Target, a DUF4116 domain-containing protein from Acinetobacter kyonggiensis: MALRKDGMAIRDILNPTSSMCLMAIENNPMSIQFIDNPSKDLCEYAVKLRPYAIQYIDVYYEDLWMKAVEQRAYVIQFLKEYSEKILKYALHCNPLSLKYIKKEFQSEVIINFALSKDATMKKYIR

Starting binder, a nanobody (VHH) of 113 residues: DVQLVESGGGLVQPGGSLRLSCAASESIISINNIAWYRQGPGEQRELVAVIVVGGDTVYADSVKGRFTISRDNAKNMVYLLMSNLRPEDTAVYYCNRPNSDPWGQGTQVTVSS

Predicted starting complex, target first:
């Protein structure tokens, strides 16, 4: 039961079964980084267990990002392309998210939205 | 340690159905992810289905579309409804919280050709 005790061991398995992938993710959701072309269901499971797994999911799923941000707004730091909707949702869920939003994503719209939620967030403007 | 107790196994013909039950003595079902696993003769134990806190479900590809995991928080029960059963589904079935020991006794499911 190597995967039950060390999910990262999936990196050494060629063409793992879906059961192996699930067991790896059950043990360590960050194991998703070693699974080729993971199904959306598998991605959703990994993120549900640990929102930070979103950083290793290359396919952009808007609904998954919304769920990940709702669970832990700070995952916004891993957003790869500007999305006003996702950035605003992170700030809606937790205004402190501005601390983790990349400088290049801190547009005037995003900054104004953050300050409308909590003016003290001005210290995190970059 | 709280163990989960499996029941509902039996002998069934191919194409048949069974419902397995997973009971706890305490209200731990509503606050934990619960998974069903199975182990065939001489095989490693494999994950079959998970029900996550909040109700989302995930299945191994080998059972997707045939098995349904569900939870009844009021009865402190998790179920595995197995349909369109195949000889390769023959195994001892276990329920547990992910990454948890110890395991229960399991319940034998035998699909005879």
């Amino acid at each position: 039961m190597a995967l039950r005790k060390d999910g990262m061991a999936i990196r050494d398995i060629l063409n793992p079964t879906s059961s192996m992938c699930l067991m790896a993710i059950e043990n360590n959701p960050m194991s998703i980084q070693f699974i080729d072309n993971p199904s959306k269901d598998l991605c959703e499971y990994a993120v549900k267990l640990r929102p930070y797994a979103i950083q290793y999911i290359d396919v952009y799923y808007e609904d998954l990002w919304m769920k990940a941000v709702e669970q832990r707004a700070y995952v916004i730091q891993f957003l790869k392309e500007y999305s006003e909707k996702i950035l605003k949702y992170a700030l809606h869920c937790n205004p402190l998210s501005l601390k983790y939003i990349k400088k290049e994503f801190q547009s005037e719209v995003i900054i104004n939205f953050a300050l409308s939620k909590d003016a003290t967030m001005k210290k995190y403007i970059r | 340690d709280v163990q989960l107790v499996e029941s509902g196994g039996g002998l069934v013909q191919p194409g048949g159905s069974l419902r397995l039950s997973c009971a706890a003595s305490e209200s731990i079902i509503s606050i934990n992810n619960i998974a069903w696993y199975r182990q065939g003769p001489g095989e490693q134990r494999e994950l079959v289905a998970v029900i996550v806190v909040g109700g989302d479900t995930v299945y191994a590809d080998s059972v997707k579309g045939r098995f349904t995991i569900s939870r009844d928080n009021a009865k402190n029960m998790v179920y595995l409804l197995m349909s369109n059963l195949r000889p390769e589904d023959t195994a001892v079935y276990y329920c547990n919280r992910p990454n948890s020991d110890p395991w229960g006794q399991g319940t034998q499911v035998t699909v005879s050709s």

The site on the target was almost entirely helical, made up of Arg4, Ser18, Ser19, Leu22, Met23, Glu26, Asn27, Asp41, Glu44, Tyr45, Lys48 and Leu49, with Met1 in a loop. Numbering runs sequentially along each chain and follows no antibody scheme. All structures and binding outcomes were computed, and none was measured. Each round was compared with the reference, the best design up to that point. The first reference was the starting nanobody, which could not be placed on the target with confidence.

Round 1 made the mutation Val52→Leu in CDR2, and the predicted hold on the target was tighter. The nanobody now settled into a defined position, with Leu52 resting against the target's Tyr45 and Lys48. Leucine reaches one carbon farther than valine, which may have let it cover the tyrosine ring and the hydrocarbon stem of the lysine. The variant became the reference.

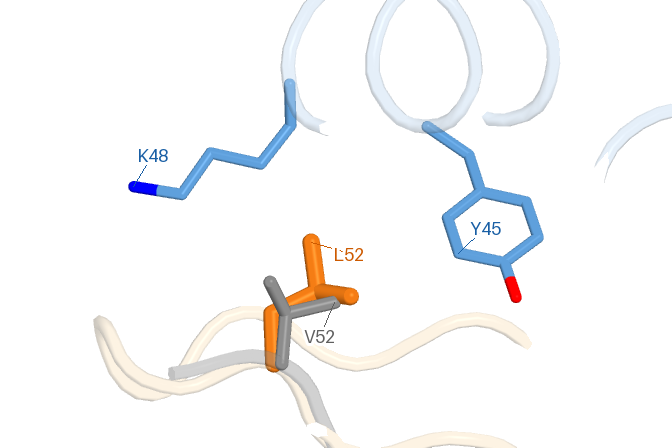
Val52→Leu beside the target's Tyr45 and Lys48, with the old side chain in gray, the new one in orange and target residues in blue. In every panel, a dashed line is a polar contact in that particular model; the text counts only contacts that most of the models share.

Round 2 tried Val58→Asn in CDR2, a probable large impairment. Val58 had lain against the target's Leu22 and Tyr45, and with asparagine there the complex lost its defined arrangement. An amide is costly to bury without hydrogen-bonding partners, so it was presumably a poor match for this nonpolar patch. Val58 stayed.

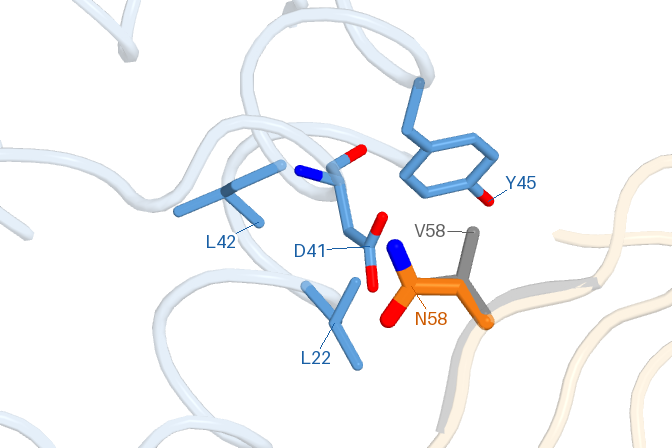
Val58→Asn, laid onto the earlier design's pose, with the target's Leu22, Asp41, Leu42 and Tyr45.

In round 3, the computed effect of Ser100→Gly in CDR3 was neutral. Serine and glycine both made a hydrogen bond to the target's Arg4 through the backbone, which needs no particular side chain. Next door, the binder's Asp101 lost its salt bridge to Arg4 at no evident cost. The reference was unchanged.

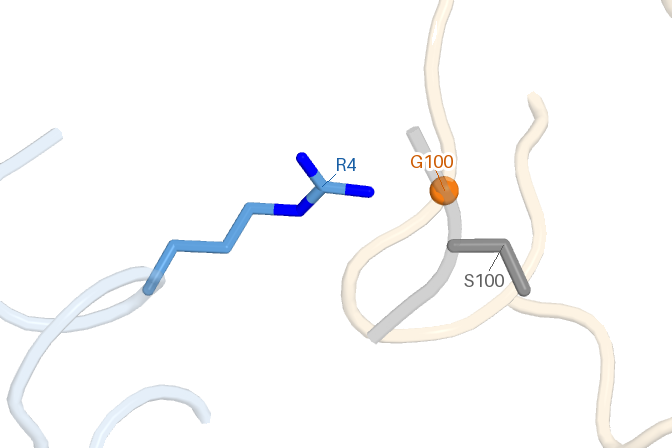
Ser100→Gly and the target's Arg4.

Round 4 took Asp101→Glu in CDR3, which was expected to come out level with the reference. Aspartate had formed a salt bridge with the target's Arg4, whereas the longer glutamate, despite the same charge, only grazed it. This ion pair had now gone twice without consequence, suggesting that it contributed little, as is common for salt bridges exposed to water. Asp101 was retained.

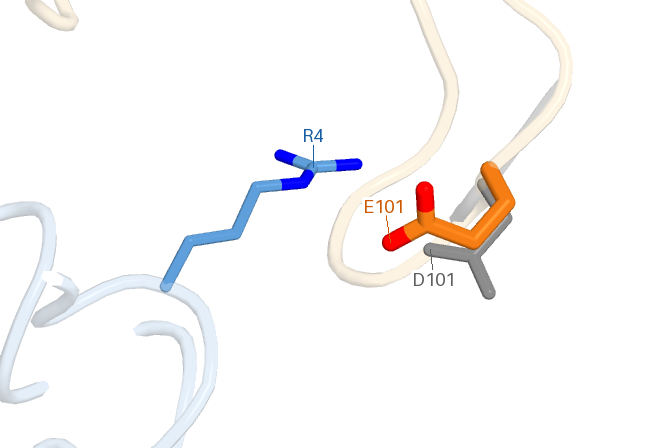
Asp101→Glu and the target's Arg4.

Round 5 brought Leu52→Lys in CDR2, predicted to be a much worse binder. Leucine had sat against the target's Tyr45 and Lys48, but the lysine variant could not be placed reliably. The mutation probably exchanged a compact nonpolar contact for a flexible chain that carried positive charge toward the target's own lysine. Leu52 stayed.

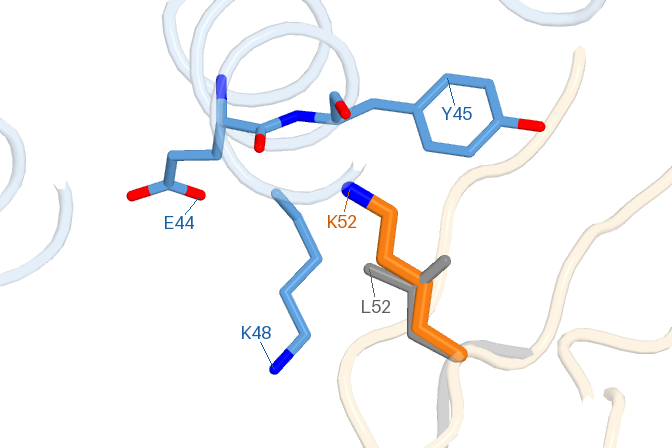
Leu52→Lys, laid onto the earlier design's pose, with the target's Glu44, Tyr45 and Lys48.

For the Asp56→Leu variant of round 6, also in CDR2, binding probably improved. Aspartate had only brushed the target's Lys67, while leucine leaned against its Glu44. Glutamate offers a short hydrocarbon stretch beneath its charged tip, which leucine could plausibly cover, and removing a negative charge from that neighborhood may also have helped. This variant became the reference.

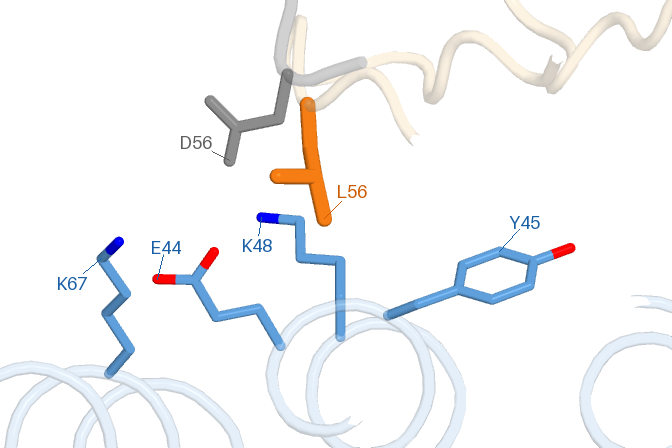
Asp56→Leu with the target's Glu44, Tyr45, Lys48 and Lys67.

Round 7 changed the same position, Leu56→Gln, and the modelled hold was looser. The contact with the target's Glu44 gave way to a glancing touch on Lys67, much as with aspartate. Since glutamine is uncharged, leucine's advantage seemed to involve its nonpolar contact and not merely the removal of an acid. Leu56 was kept.

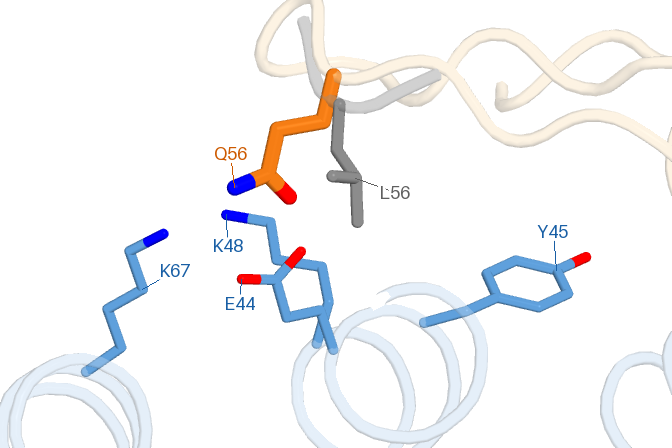
Leu56→Gln with the target's Glu44, Tyr45, Lys48 and Lys67.

Round 8 tried Asn99→Thr in CDR3, a probable wash. Asparagine had made a hydrogen bond to the backbone of the target's Glu26, while threonine made only marginal contact with Arg4, Glu26 and Asn27. The binder's Asp101 picked up a salt bridge to the target's Lys5. Either these changes offset one another or neither mattered much. The reference stood.

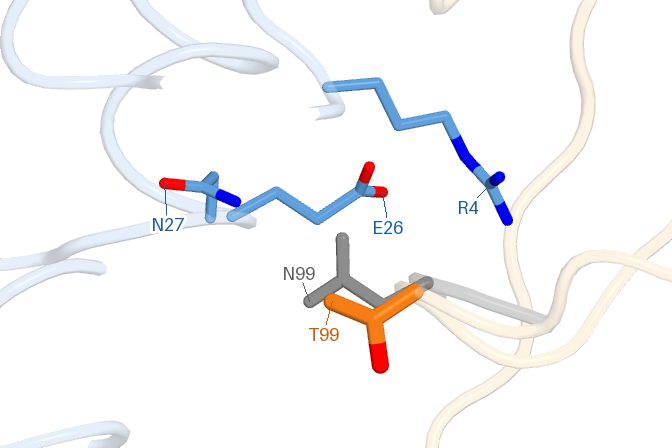
Asn99→Thr with the target's Arg4, Glu26 and Asn27.

In round 9, the predicted effect of Asn99→Gly was neutral. The hydrogen bond to the target's Glu26 backbone disappeared again, and glycine did little more than skim Arg4 and Glu26. With even the removal of the side chain tolerated, this reference appeared to depend little on Asn99. The mutation was not carried forward.

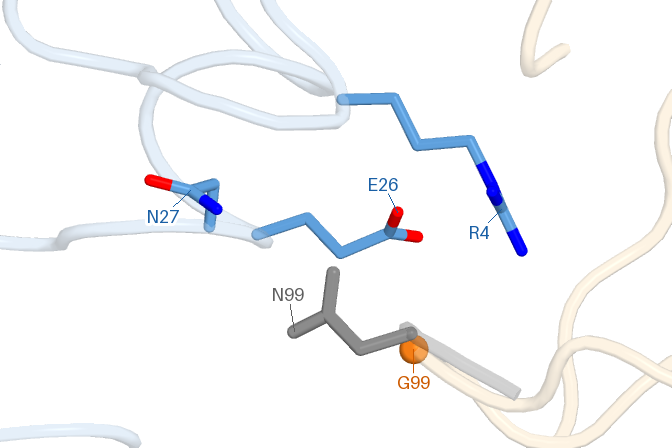
Asn99→Gly with the target's Arg4, Glu26 and Asn27.

Round 10 introduced Pro98→His in CDR3, which was expected to come out ahead of the reference. Proline had rested on the target's Glu26, yet histidine made no consistent contact with the target. The binder's Asn99 traded its hydrogen bond to the Glu26 backbone for packing against Arg4. Ser100 lost its backbone hydrogen bond to Arg4, and framework Trp103 lost its contact with that same target residue. These contacts did not explain the gain, although releasing proline's constraint on the backbone may have allowed a more suitable loop shape. The variant became the reference.

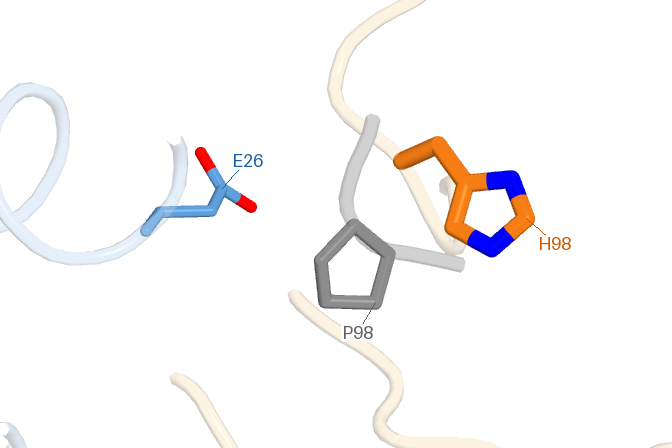
Pro98→His and the target's Glu26.

Round 11 repeated Asn99→Gly, now beside His98, and gave what was predicted to be a much worse binder. Asn99 had been lying against the target's Arg4, and without it no dependable placement remained. The asparagine may have mattered more in its new role, or glycine may have made the loop too mobile once the neighboring proline was gone. A mutation tolerated in one background had become costly in another. Asn99 stayed.

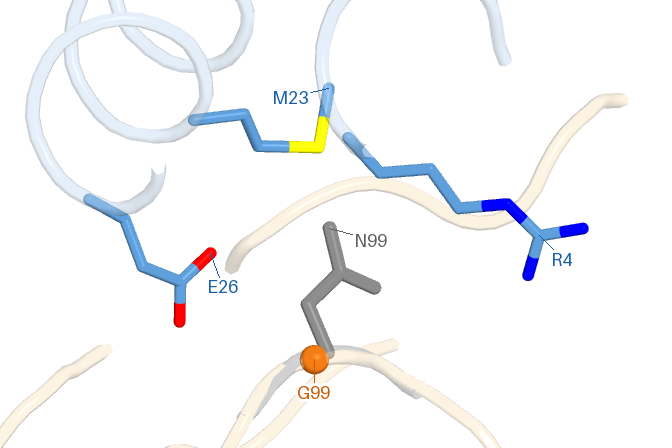
Asn99→Gly, laid onto the earlier design's pose, with the target's Arg4, Met23 and Glu26.

For the Leu56→Ile variant of round 12, in CDR2, binding probably deteriorated sharply. In this reference, leucine lay against both Glu44 and Lys48 of the target, whereas isoleucine retained only a faint touch on Lys48. The two are isomers, but isoleucine branches next to the backbone, which changes its reach and preferred conformations. Taken with aspartate and glutamine, this suggested that the position needed leucine's shape as well as its nonpolar character. Leu56 was kept.

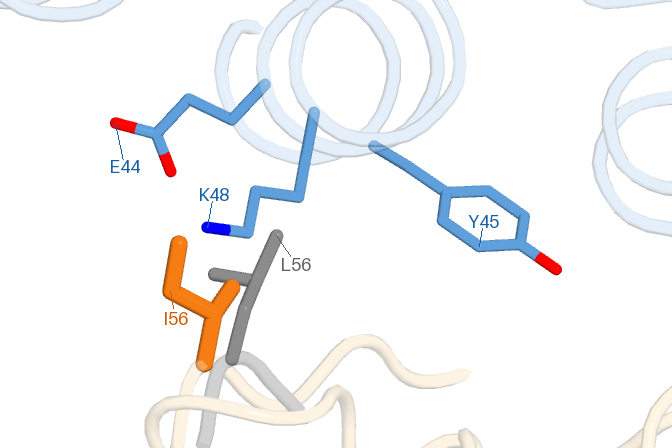
Leu56→Ile with the target's Glu44, Tyr45 and Lys48.

Round 13 combined Val50→Thr in CDR2 with Asn99→Gly in CDR3, and the computed hold was far looser. Val50 had contacted the target's Tyr45 and Asn99 its Arg4, but the double variant had no well-defined position. Threonine would bring a hydroxyl into a nonpolar contact. However, Asn99→Gly alone had already caused a large predicted loss in this reference, so the effect of threonine could not be separated out. Neither mutation was kept.

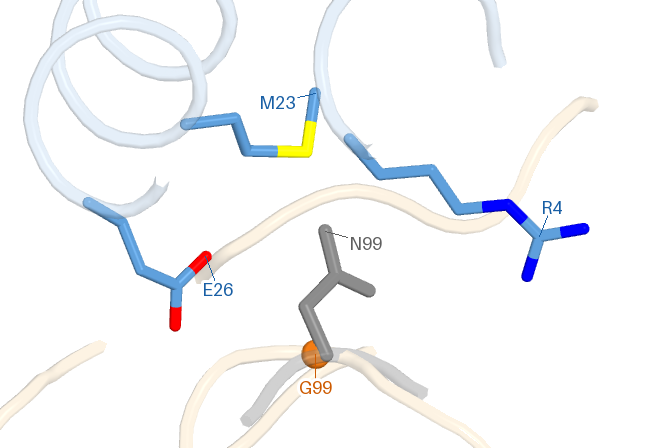
Asn99→Gly, laid onto the earlier design's pose, with the target's Arg4, Met23 and Glu26.

Round 14 tried Asn33→Tyr in CDR1, a probable large impairment. Asparagine had been only just in touch with the target's Leu49, and the tyrosine variant could not be positioned with confidence. An aromatic ring might seem a natural partner for leucine, but sparse contact need not mean spare room, and the ring may have crowded the interface or the neighboring loops. Asn33 stayed.

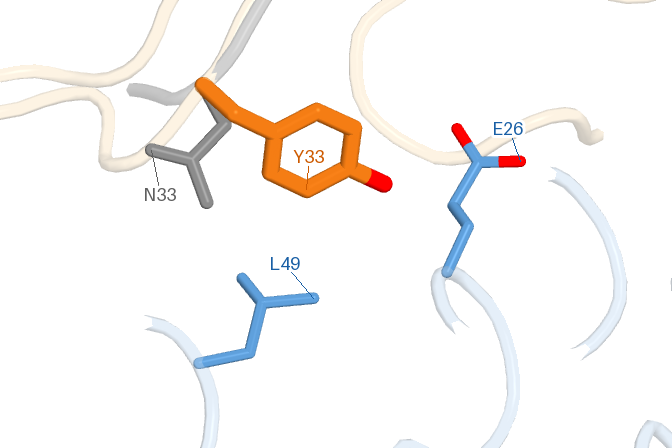
Asn33→Tyr, laid onto the earlier design's pose, with the target's Glu26 and Leu49.

In round 15, the predicted effect of Ala35→Gly in CDR1 together with Ser100→Gly in CDR3 was favorable. Ala35 had grazed the target's Glu26, and Gly35 had no persistent target contact. Ser100 had lacked a stable contact in this reference, but Gly100 made a backbone hydrogen bond to the target's Arg4. The binder's Arg97 gained a backbone hydrogen bond to Arg4 too, and framework Tyr37 both hydrogen-bonded to it and lay against it, while Asn99 ceased to pack there.

Smaller residues may have given the binder room and flexibility to close around the arginine. Neither mutation could be credited alone, since Ser100→Gly had been neutral only in an earlier background and Ala35→Gly had not been tried separately. Both entered the reference.

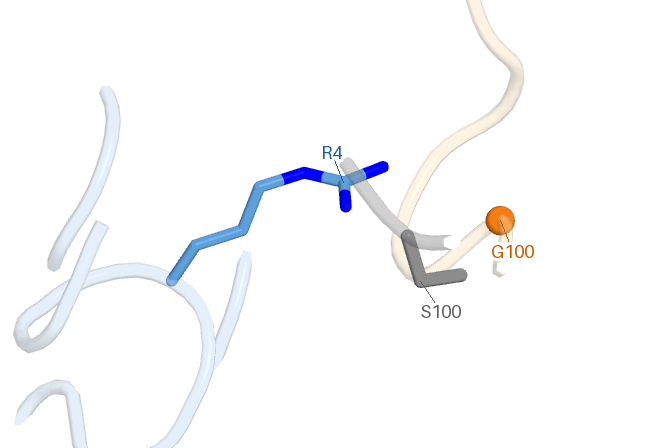
Ser100→Gly and the target's Arg4.

Round 16 took Val50→His in CDR2, which was expected to fall far behind the reference. Valine had nestled against the target's Tyr45, and with histidine the placement became uncertain. The larger, more polar ring probably did not fit the space beside the tyrosine. Val50 was retained.

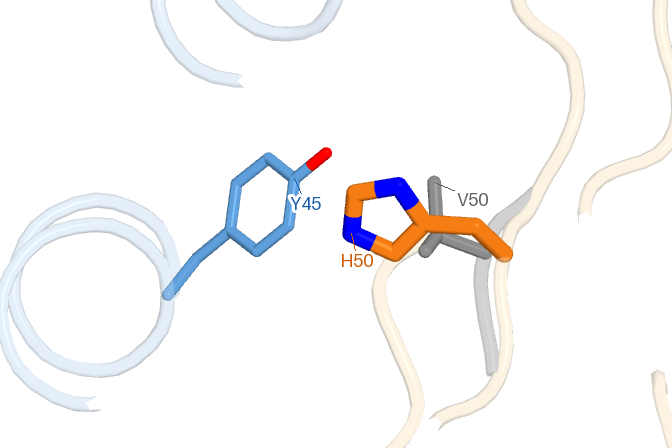
Val50→His, laid onto the earlier design's pose, with the target's Tyr45.

The best design overall was the round 15 reference, carrying Ala35→Gly, Val52→Leu, Asp56→Leu, Pro98→His and Ser100→Gly. It was predicted to bind far better than the start, with a confidently modelled interface.

Final sequence: DVQLVESGGGLVQPGGSLRLSCAASESIISINNIGWYRQGPGEQRELVAVILVGGLTVYADSVKGRFTISRDNAKNMVYLLMSNLRPEDTAVYYCNRHNGDPWGQGTQVTVSS

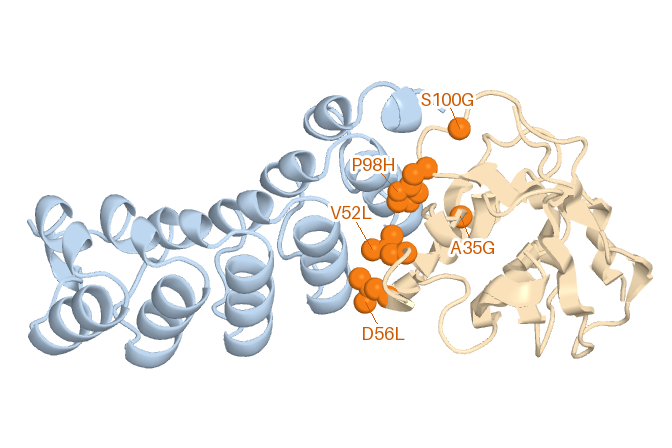
The whole final complex, with the target in pale blue, the binder in pale orange and side chains that differ from the start as orange spheres.

The predictions favored a closely fitted nonpolar CDR2 surface around the target's Tyr45. Binder Val50 met Tyr45, and Val58 met both Tyr45 and Leu22. Leu52 covered Tyr45, Lys48 and Leu49, while Leu56 lay along Glu44 and Lys48, so even charged target residues were well served by leucine. His98, which had no consistent contact when introduced, ended up against the target's Glu26, Tyr45 and Leu49, with a hydrogen bond to Tyr45.

Around the target's Arg4 and Glu26, the favored arrangement relied on hydrogen bonds, with glycines at binder positions 35 and 100 as a pair. Binder Tyr37 bonded to both target residues, the backbones of Arg97 and Gly100 bonded to Arg4, and Trp103 rested against it. Asn99 made a backbone hydrogen bond with Glu26. The salt bridge from binder Asp101 appeared dispensable.

Other framework contacts, never varied, completed the interface. Binder Leu47 lay against the target's Leu22 and Met23 and made a backbone hydrogen bond with Ser19, which Ala60 also touched. Binder Asp61 met Ser18 through packing and a backbone hydrogen bond, and Lys64 formed a salt bridge with the target's Asp41.

The predictions argued against polar or charged replacements at binder positions 52, 56 and 58, isoleucine at 56, bulky rings at 33 and 50, and glycine at 99 once histidine occupied 98.